Substitutions in an antibody Fv directed at a LuxR-type regulator

A tryptophan in a helix near the C-terminus marks the site on the target, a LuxR C-terminal-related transcriptional regulator from Actinomycetes (the sequence may be a single domain). All structures and binding outcomes here come from computational prediction, and none has been measured.

Target sequence: MTVTAARRPAQLIEPVQSSGPARSSGPALDASDLRILTMVADGHQIDVVAQRLNLSSRTVRRRTKAMCDRFGARAPIQVAVWAARHGLI

Starting Fv: VH: EVKLVESGGGLVQPGGSRKLSCAASGFTFSDYNMAWVRQAPGKGPEWVAFINKVENKKYYADTVTGRFTISRENAKNTLYLEMSSLRSEDTAMYYCAREDITEDGIIPMDYWGQGTSVTVSS VL: DVVMTQTPLSLPVSLGDQASISCRSSQSIVDEFGLISLHWYLQKPGQSPKLLIYKVSTRASGVPDRFSGSGSGTDFTLKISRVEAEDLGVYFCSQRHGVTTTFGGGTKLEIK

Modelled complex:
């Protein structure tokens, strides 16, 4: 269908949105995701990441899986390297 | 509505200093990377400085390295640019801009302020 | 240090014409995930630049479908199918491959 999904439901008035790129909600990699990726780039395992960020291991696994799925990455380290190369972490 | 408002520009002598501010509203400031971009009259934009949202990375264009400092106060929704040792080639309109990170990649400068003018003249 | 080269520098048109603007990068700007951070901006007189198209071909919110972007690797094109008065101004491409952003020098779309 359309390659640009600038609006939410096609049949209804869209919620008020700012001009510019129109994605459904906030950034795909939020601050919590970037903190996770920073620790992944430093070589920490999921349980250590969870402990240090005061998150459950389930939450960390869920977020890293979501990142991998969205980027088409095989492992979170690939997203971390990309983020580091682009100055995000 | 995303809004970015720059201030602190003006006329300054070569070798002088200025501190620019950018007030952000209409979005969660701490969720976004931020940048300063300048545009000399009749020229294309030139990226000047970048600060990521977790504040552990700052980058500068070679033309300003060592003279300019970017910073942010997330609690005040404010971005700053401290400029020192100003030269005539720093004369430009200075914009703050935000950067989005989407599933489609990085979208630098998705919203720009209206700009604040800095004129360096002897 | 990716250099972006725009052509033409000035593009005079009549209203209703098709317009085409080229942007070429000095090296490939495709990242390891196949993402291309190539964007187009329009700057109307007295205004700051506004995002028009991002990621090569995706229109920003509120941008009419007469604007389209295309390209790959190093060669990118912005097309306007039927120029309207509100489309006049200076168009800039930009890229972010790595930690820095670079812009093209601009193309002024003006009435002939």
């Amino acid at each position: 269908m359309t390659v640009t999904a600038a609006r939410r439901p096609a049949q209804l008035i869209e919620p008020v949105q700012s001009s510019g790129p129109a994605r459904s909600s906030g950034p795909a990699l939020d601050a919590s995701d970037l903190r996770i990726l920073t620790m992944v780039a430093d070589g920490h395992q999921i349980d250590v990441v969870a402990q240090r960020l005061n998150l459950s291991s389930r939450t960390v696994r869920r977020r890293t899986k979501a990142m991998c799925d969205r980027f088409g990455a095989r492992a979170p380290i690939q997203v971390a390297v990309w983020a580091a190369r682009h100055g995000l972490i | 509505e995303v809004k970015l408002v720059e201030s602190g520009g003006g006329l300054v002598q070569p070798g002088g200093s200025r501190k620019l501010s950018c007030a952000a509203s209409g979005f969660t400031f701490s969720d976004y990377n931020m940048a300063w971009v300048r545009q000399a009259p009749g020229k294309g934009p030139e990226w000047v400085a970048f600060i990521n949202k977790v504040e552990n990375k700052k980058y500068y264009a070679d033309t300003v390295t060592g003279r300019f400092t970017i910073s942010r106060e997330n609690a005040k929704n404010t971005l700053y640019l401290e400029m020192s040792s100003l030269r005539s080639e720093d004369t430009a309109m200075y914009y703050c801009a935000r950067e989005d990170i989407t599933e489609d990649g990085i979208i630098p400068m998705d919203y720009w302020g209206q700009g604040t003018s800095v004129t360096v003249s002897s | 240090d990716v250099v972006m080269t725009q052509t033409p520098l000035s593009l005079p048109v009549s209203l209703g014409d098709q317009a085409s603007i080229s942007c070429r990068s000095s090296q490939s700007i495709v990242d390891e995930f196949g993402l291309i951070s190539l964007h187009w901006y329009l700057q109307k007189p007295g205004q700051s630049p506004k995002l028009l198209i991002y990621k090569v071909s995706t229109r920003a919110s509120g941008v009419p479908d007469r604007f389209s972007g295309s390209g790959s690797g190093t060669d990118f094109t912005l097309k306007i199918s039927r120029v309207e008065a509100e489309d006049l101004g200076v168009y800039f491409c930009s890229q972010r491959h790595g930690v820095t952003t670079t812009f093209g020098g601009g193309t002024k779309l003006e009435i002939k």

Numbering is sequential along each chain. Binder residues are marked VH or VL, and unmarked residues belong to the target. In the starting model, VL CDR-L1 meets that tryptophan, Trp82, along with Phe71 and Arg85. VH CDR-H3 lies against Leu29, Trp82, His86 and Leu88, while CDR-H2 reaches Ala31, Leu34 and the C-terminus. Each variant is made from and compared with the incumbent, the best design so far.

Variant 1. VH N52Q leaves the score essentially unchanged. In CDR-H2, VH Asn52 rests on Leu88 and hydrogen-bonds to its backbone. The longer glutamine extends both kinds of contact to Gly87 and Ile89, but the pose shifts and VH Ile106 leaves Trp82 and His86. Gains and losses may cancel, and the starting design remains the incumbent.

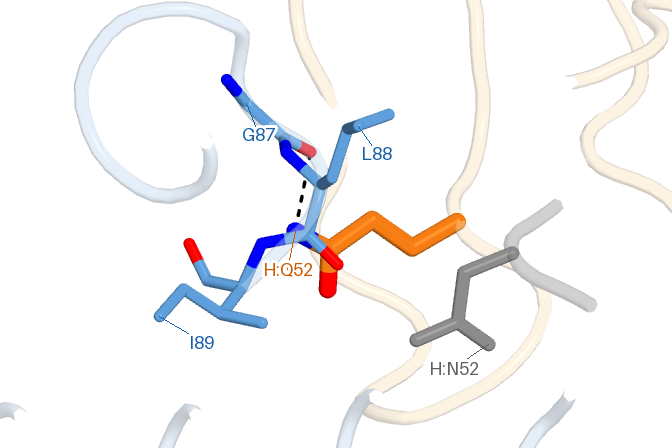
VH N52Q beside Gly87, Leu88 and Ile89, with the old side chain gray, the new one orange and target residues blue. The close-ups each come from a single predicted structure, whose polar contacts are dashed; the text follows the consensus of the predictions, so the two can differ.

Variant 2. VH D31Q with VL D31N/R59N is predicted to destabilize the complex severely. Originally VH Asp31 lies against Pro27, VL Asp31 hydrogen-bonds to Trp82, and VL Arg59 has no lasting contact. The variant cannot be placed with confidence. A neutral amide may be a poorer partner for Trp82 than a carboxylate, but no substitution is tested alone.

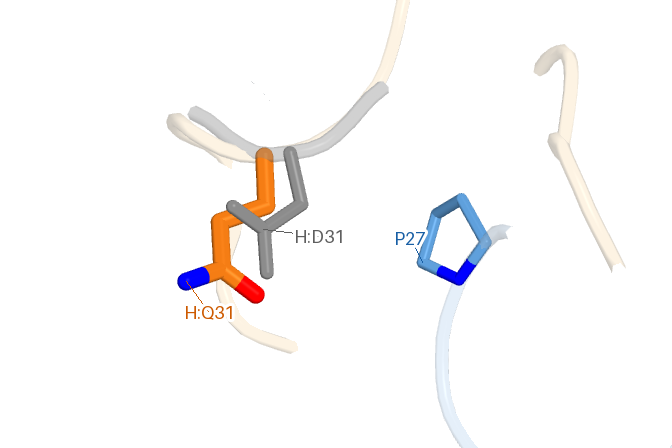
VH D31Q near Pro27, with the variant superimposed on the earlier pose.

Variant 3. VH I107V is on a par with the incumbent by the score. In CDR-H3, VH Ile107 only grazes Pro21, whereas valine settles against it in a shifted pose. Either branched hydrocarbon appears acceptable here, and isoleucine stays.

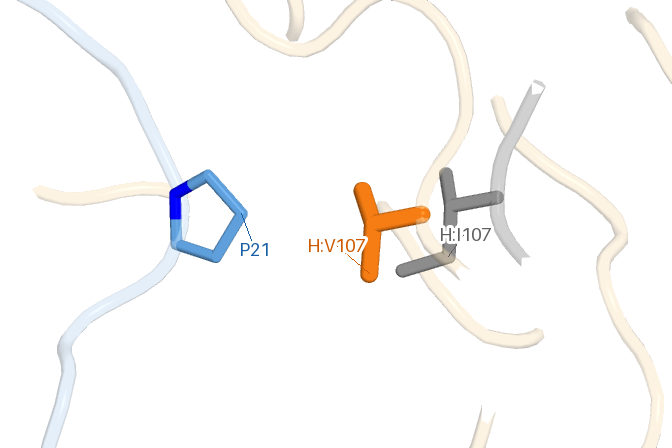
VH I107V beside Pro21.

Variant 4. VH T102E with VL S57I/R96H is far inferior by the score. In the incumbent, VH Thr102 brushes Ala28, VL Ser57 has no persistent contact, and VL Arg96 hydrogen-bonds to the His86 backbone. The variant yields no reliable pose. Histidine may be too short to keep that bond, although the other substitutions could equally be responsible.

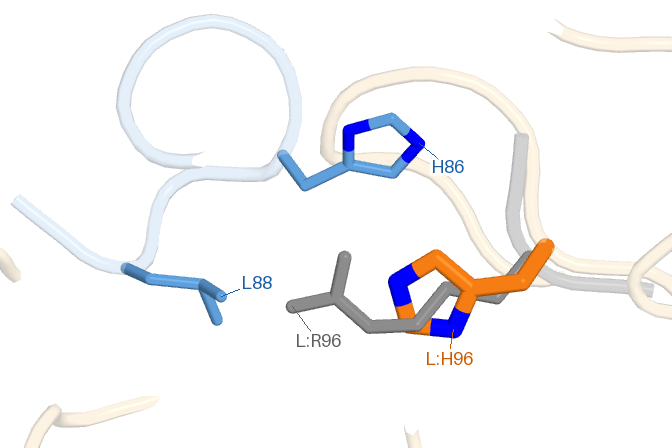
VL R96H near His86 and Leu88, with the variant overlaid on the earlier pose.

Variant 5. VH V54I is predicted to stabilize the complex. In CDR-H2, VH Val54 sits against Ala31 and Leu34, and isoleucine keeps both while also reaching Arg35. The extra carbon probably covers more of this largely nonpolar helix face. The pose also adjusts, and VH Asp100 gains a salt bridge with Arg23, which may contribute. This variant becomes the incumbent.

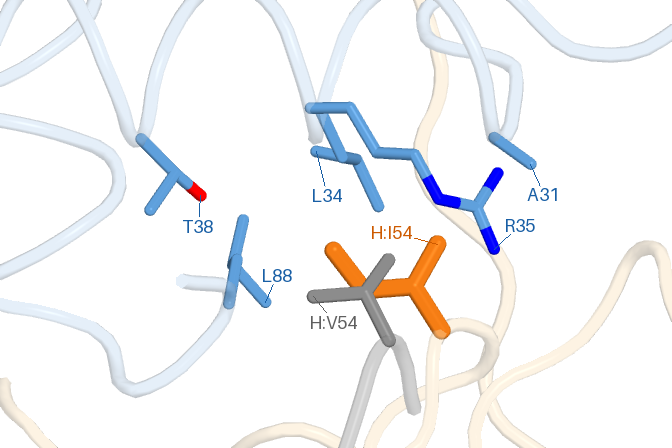
VH V54I among Ala31, Leu34, Arg35, Thr38 and Leu88.

Variant 6. A large predicted destabilization follows VH E99R with VL F33W/Y54F. VL Phe33 nestles among Phe71, Ala73, Gln78, Val79 and Trp82. Of these, tryptophan keeps only Phe71 and Trp82 while picking up Arg8, which suggests that it is too bulky for the pocket. The faint contacts of VH Glu99 with Leu88 and VL Tyr54 with Pro21 disappear, as does the Arg23 salt bridge, so the cause may be shared.

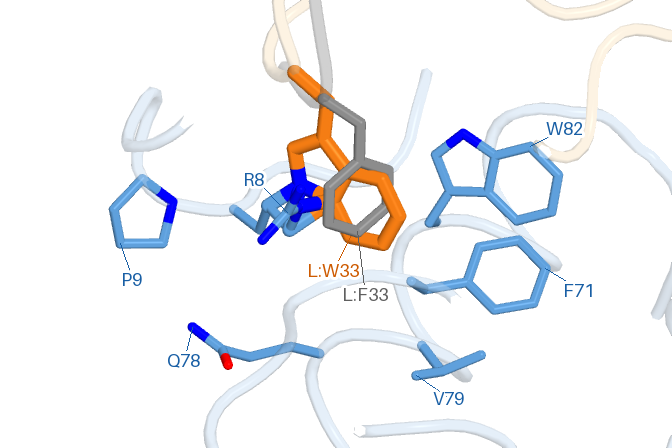
VL F33W with Arg8, Phe71, Gln78, Val79 and Trp82, the old binder superimposed on the new pose.

Variant 7. VL F33H alone is predicted to destabilize the complex greatly. Where phenylalanine fills the pocket from Phe71 to Trp82, histidine merely skims Trp82, and the pose moves. The smaller, more polar ring seems a poor match for this hydrophobic surface. Together with the tryptophan variant, this suggests that aromaticity alone is insufficient.

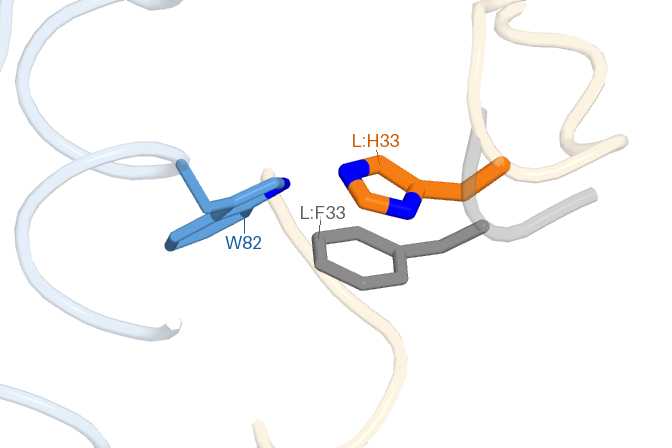
VL F33H near Trp82, with the old binder overlaid on the new pose.

Variant 8. By the score, VL V99N is inferior. In CDR-L3, VL Val99 lies against His86 and Gly87. Asparagine exchanges these contacts for a main-chain hydrogen bond with Arg85, and in the altered pose VH Ile106 loses Trp82, His86 and Leu88. The new bond apparently does not repay the lost nonpolar packing.

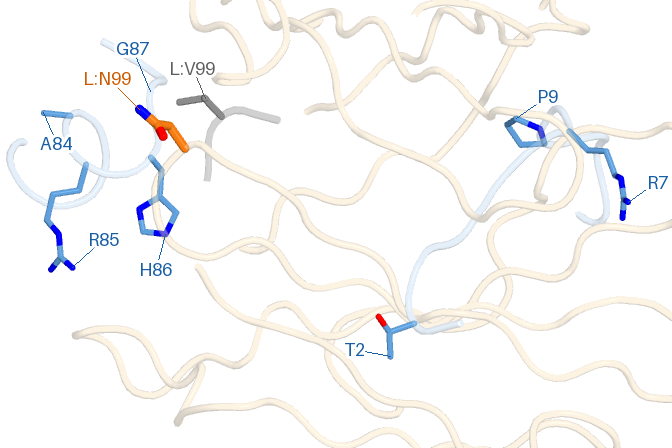
VL V99N near Ala84, Arg85, His86 and Gly87.

Variant 9. VH D31N/I101F/T102L is predicted to destabilize the complex. VH Ile101 contacts Leu29 and Leu88 and forms a main-chain hydrogen bond with Ala28. Phenylalanine adds packing against Ala28 and Trp82 but loses the bond. VH Leu102 meets Arg23 where threonine grazed Ala28 and Phe71, and VH residue 31 leaves Pro27. The larger side chains may displace the CDR-H3 backbone, though the substitutions cannot be separated.

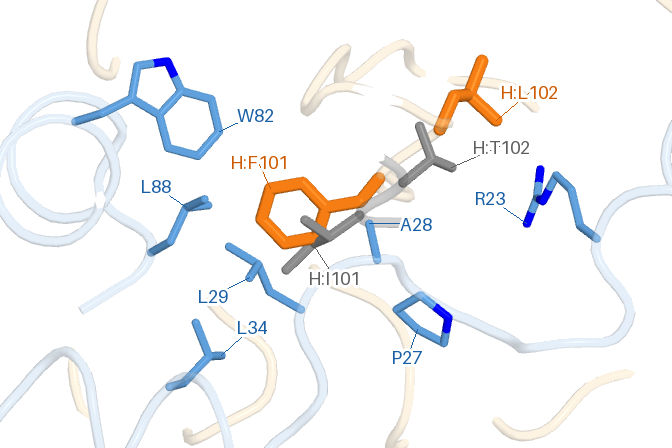
VH I101F/T102L with Arg23, Ala28, Leu29, Trp82 and Leu88.

Variant 10. VL T101D proves much inferior by the score. Neither threonine nor aspartate at this CDR-L3 position makes lasting contact with the target, so the contacts do not explain the result. The pose does move, and the new charge may disturb the loop or the pairing of VH with VL.

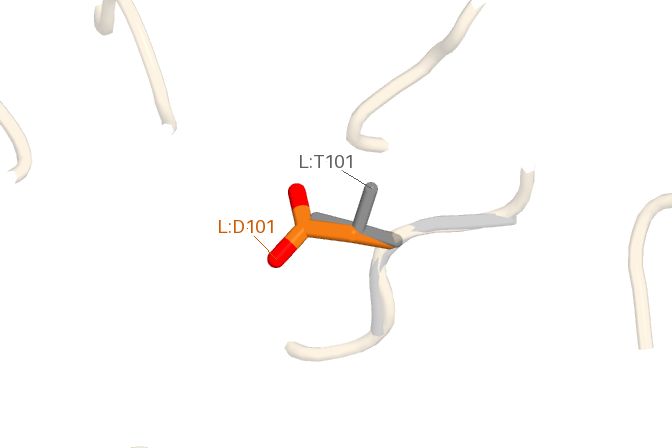
VL T101D, with the old binder superimposed on the new pose and no target residue close enough to draw.

Variant 11. The combination of VH D31G and VL R96Y/T100Q is inferior by the score. VL Tyr96 preserves the arginine's hydrogen bond to the His86 backbone and also leans on that residue. However, VH Gly31 hardly reaches Pro27, VH Asn52 loses its packing on Leu88, and VL residue 100 stays clear of the target. Keeping the His86 bond is thus not enough, and the source of the decline is unresolved.

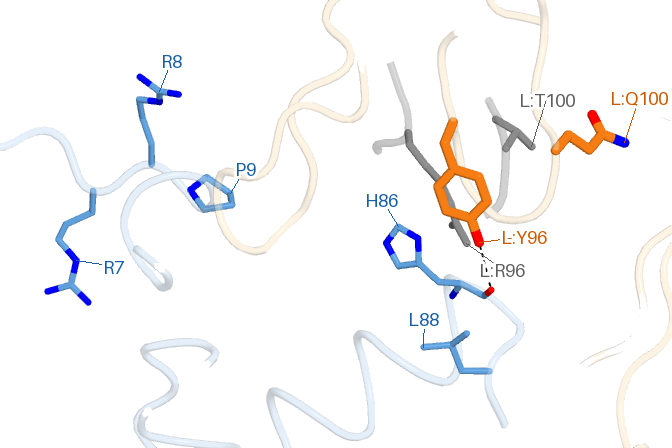
VL R96Y/T100Q with His86 and Leu88 nearby.

Variant 12. For VH Y59G/D110N with VL T100L, the prediction is a sharply destabilized complex. Glycine removes the VH Tyr59 ring from Gly87, VH residue 110 loses a marginal contact with Pro21, and VL residue 100 has no steady partner before or after. The shifted pose gains peripheral contacts but forfeits the Arg23 salt bridge. Losing the ring could leave the target's C-terminal turn less supported, but that effect is not isolated.

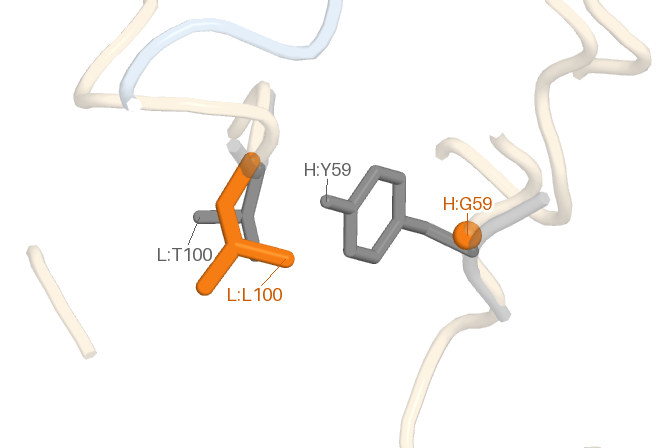
VH Y59G and VL T100L, with the old binder overlaid on the new pose and no target residue within drawing range.

Variant 13. VH Y32I/I106R/D110G is inferior by a wide margin in the score. VH Ile106 lies across Trp82, His86 and Leu88, whereas arginine makes only glancing contact with Trp82. The light contacts of VH Tyr32 with Arg23 and VH Asp110 with Pro21 vanish, along with the Arg23 salt bridge. A charge beside this largely nonpolar patch is a plausible, unproven cause.

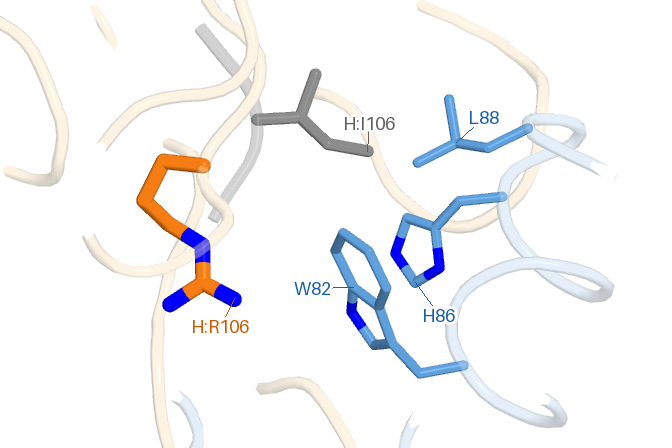
VH I106R beside Trp82, His86 and Leu88.

Variant 14. VH I101L/E103S with VL S37N is superior by the score. VH Leu101 keeps Leu29 and Leu88, adds Leu34 and Trp82, and moves its main-chain hydrogen bond from Ala28 to Leu29. VH Glu103 had only skirted Ala28, Arg70 and Phe71, while serine hydrogen-bonds to Arg70 and the Pro27 backbone. VL residue 37 has no steady contact in either form.

VH Asp104 gains a salt bridge with Arg70, and VH Ile107 takes over Trp82 and His86 from VH Ile106. CDR-H3 appears to have found a better fit, although no single substitution can be credited. All three pass into the new incumbent.

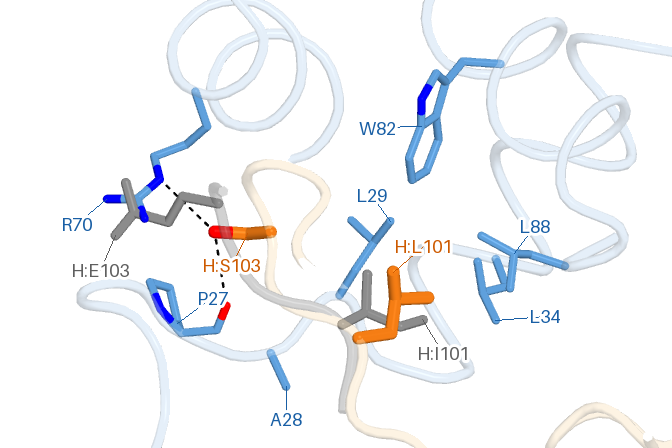
VH I101L/E103S among Pro27, Leu29, Leu34, Arg70, Trp82 and Leu88.

Variant 15. VH N33D/E55N with VL V30E is predicted to stabilize the complex. The direct contacts explain little: VH residue 33 still grazes Leu88, VH Asn55 newly brushes Ile89, and VL residue 30 stays off the target. As the pose shifts, VH Phe50 meets Gly87, VH Asn52 hydrogen-bonds to the Gly87 backbone, and VH Ile107 reaches Leu88, while VH Lys53 releases Leu29, Asp30 and Leu34. The benefit may be an indirect, closer grip on the C-terminus. These substitutions are retained.

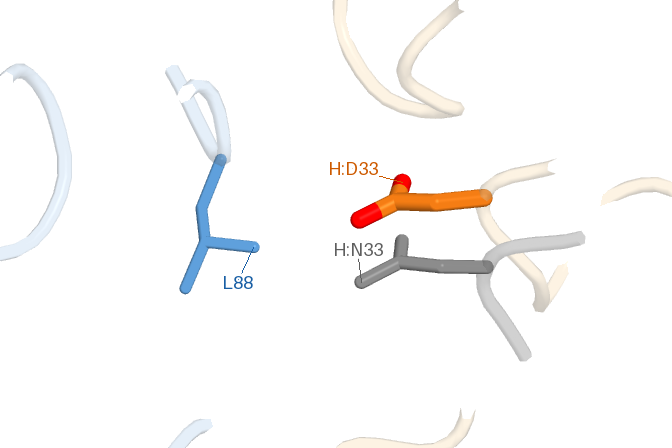
VH N33D near Leu88.

The best design overall is variant 15, which carries VH N33D/V54I/E55N/I101L/E103S and VL V30E/S37N. It is far superior to the start by the score, and its interface is modelled with confidence.

Final Fv: VH: EVKLVESGGGLVQPGGSRKLSCAASGFTFSDYDMAWVRQAPGKGPEWVAFINKINNKKYYADTVTGRFTISRENAKNTLYLEMSSLRSEDTAMYYCAREDLTSDGIIPMDYWGQGTSVTVSS VL: DVVMTQTPLSLPVSLGDQASISCRSSQSIEDEFGLINLHWYLQKPGQSPKLLIYKVSTRASGVPDRFSGSGSGTDFTLKISRVEAEDLGVYFCSQRHGVTTTFGGGTKLEIK

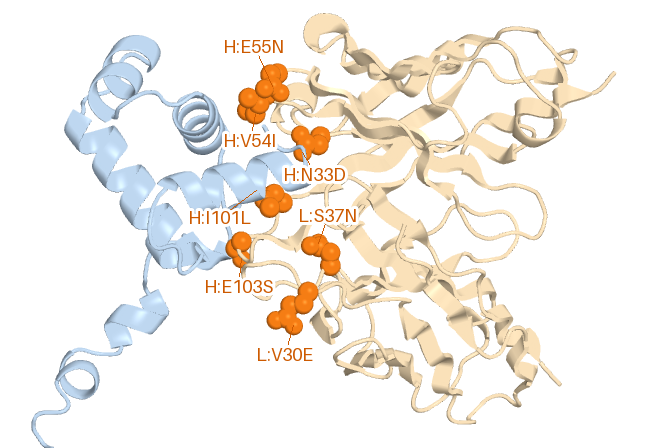
The final complex, with the target pale blue, the binder pale orange and side chains that differ from the start as orange spheres.

The predictions favor a hydrophobic core around Trp82. Phenylalanine at VL 33 suits the pocket formed with Phe71, Ala73, Gln78 and Val79, assisted by VL Leu35. Aliphatic side chains are favored elsewhere: VH Ile54 on Ala31 and Leu34, VL Val99 on His86 and, with less direct evidence, VH Leu101 on Leu29 and Leu88 and VH Ile107 on His86 and Leu88.

Polar groups border this core in the final model. VL Asp31 bonds to Trp82 and VL Glu32 pairs with Arg85. VL Arg96 and VH Asn52 bond to the backbone at His86 and Gly87, where VH Phe50 and VH Tyr59 supply aromatic cover. The main chain of VH Thr102 and VH Ser103 engages Ala28 and Arg70.

Single substitutions argue against histidine at VL 33, asparagine at VL 99 and aspartate at VL 101. Combined variants cast weaker doubt on tryptophan at VL 33, phenylalanine at VH 101, arginine at VH 106 and glycine at VH 59. Overall, the predictions favor modest refinements of nonpolar fit that preserve the backbone hydrogen bonding around it.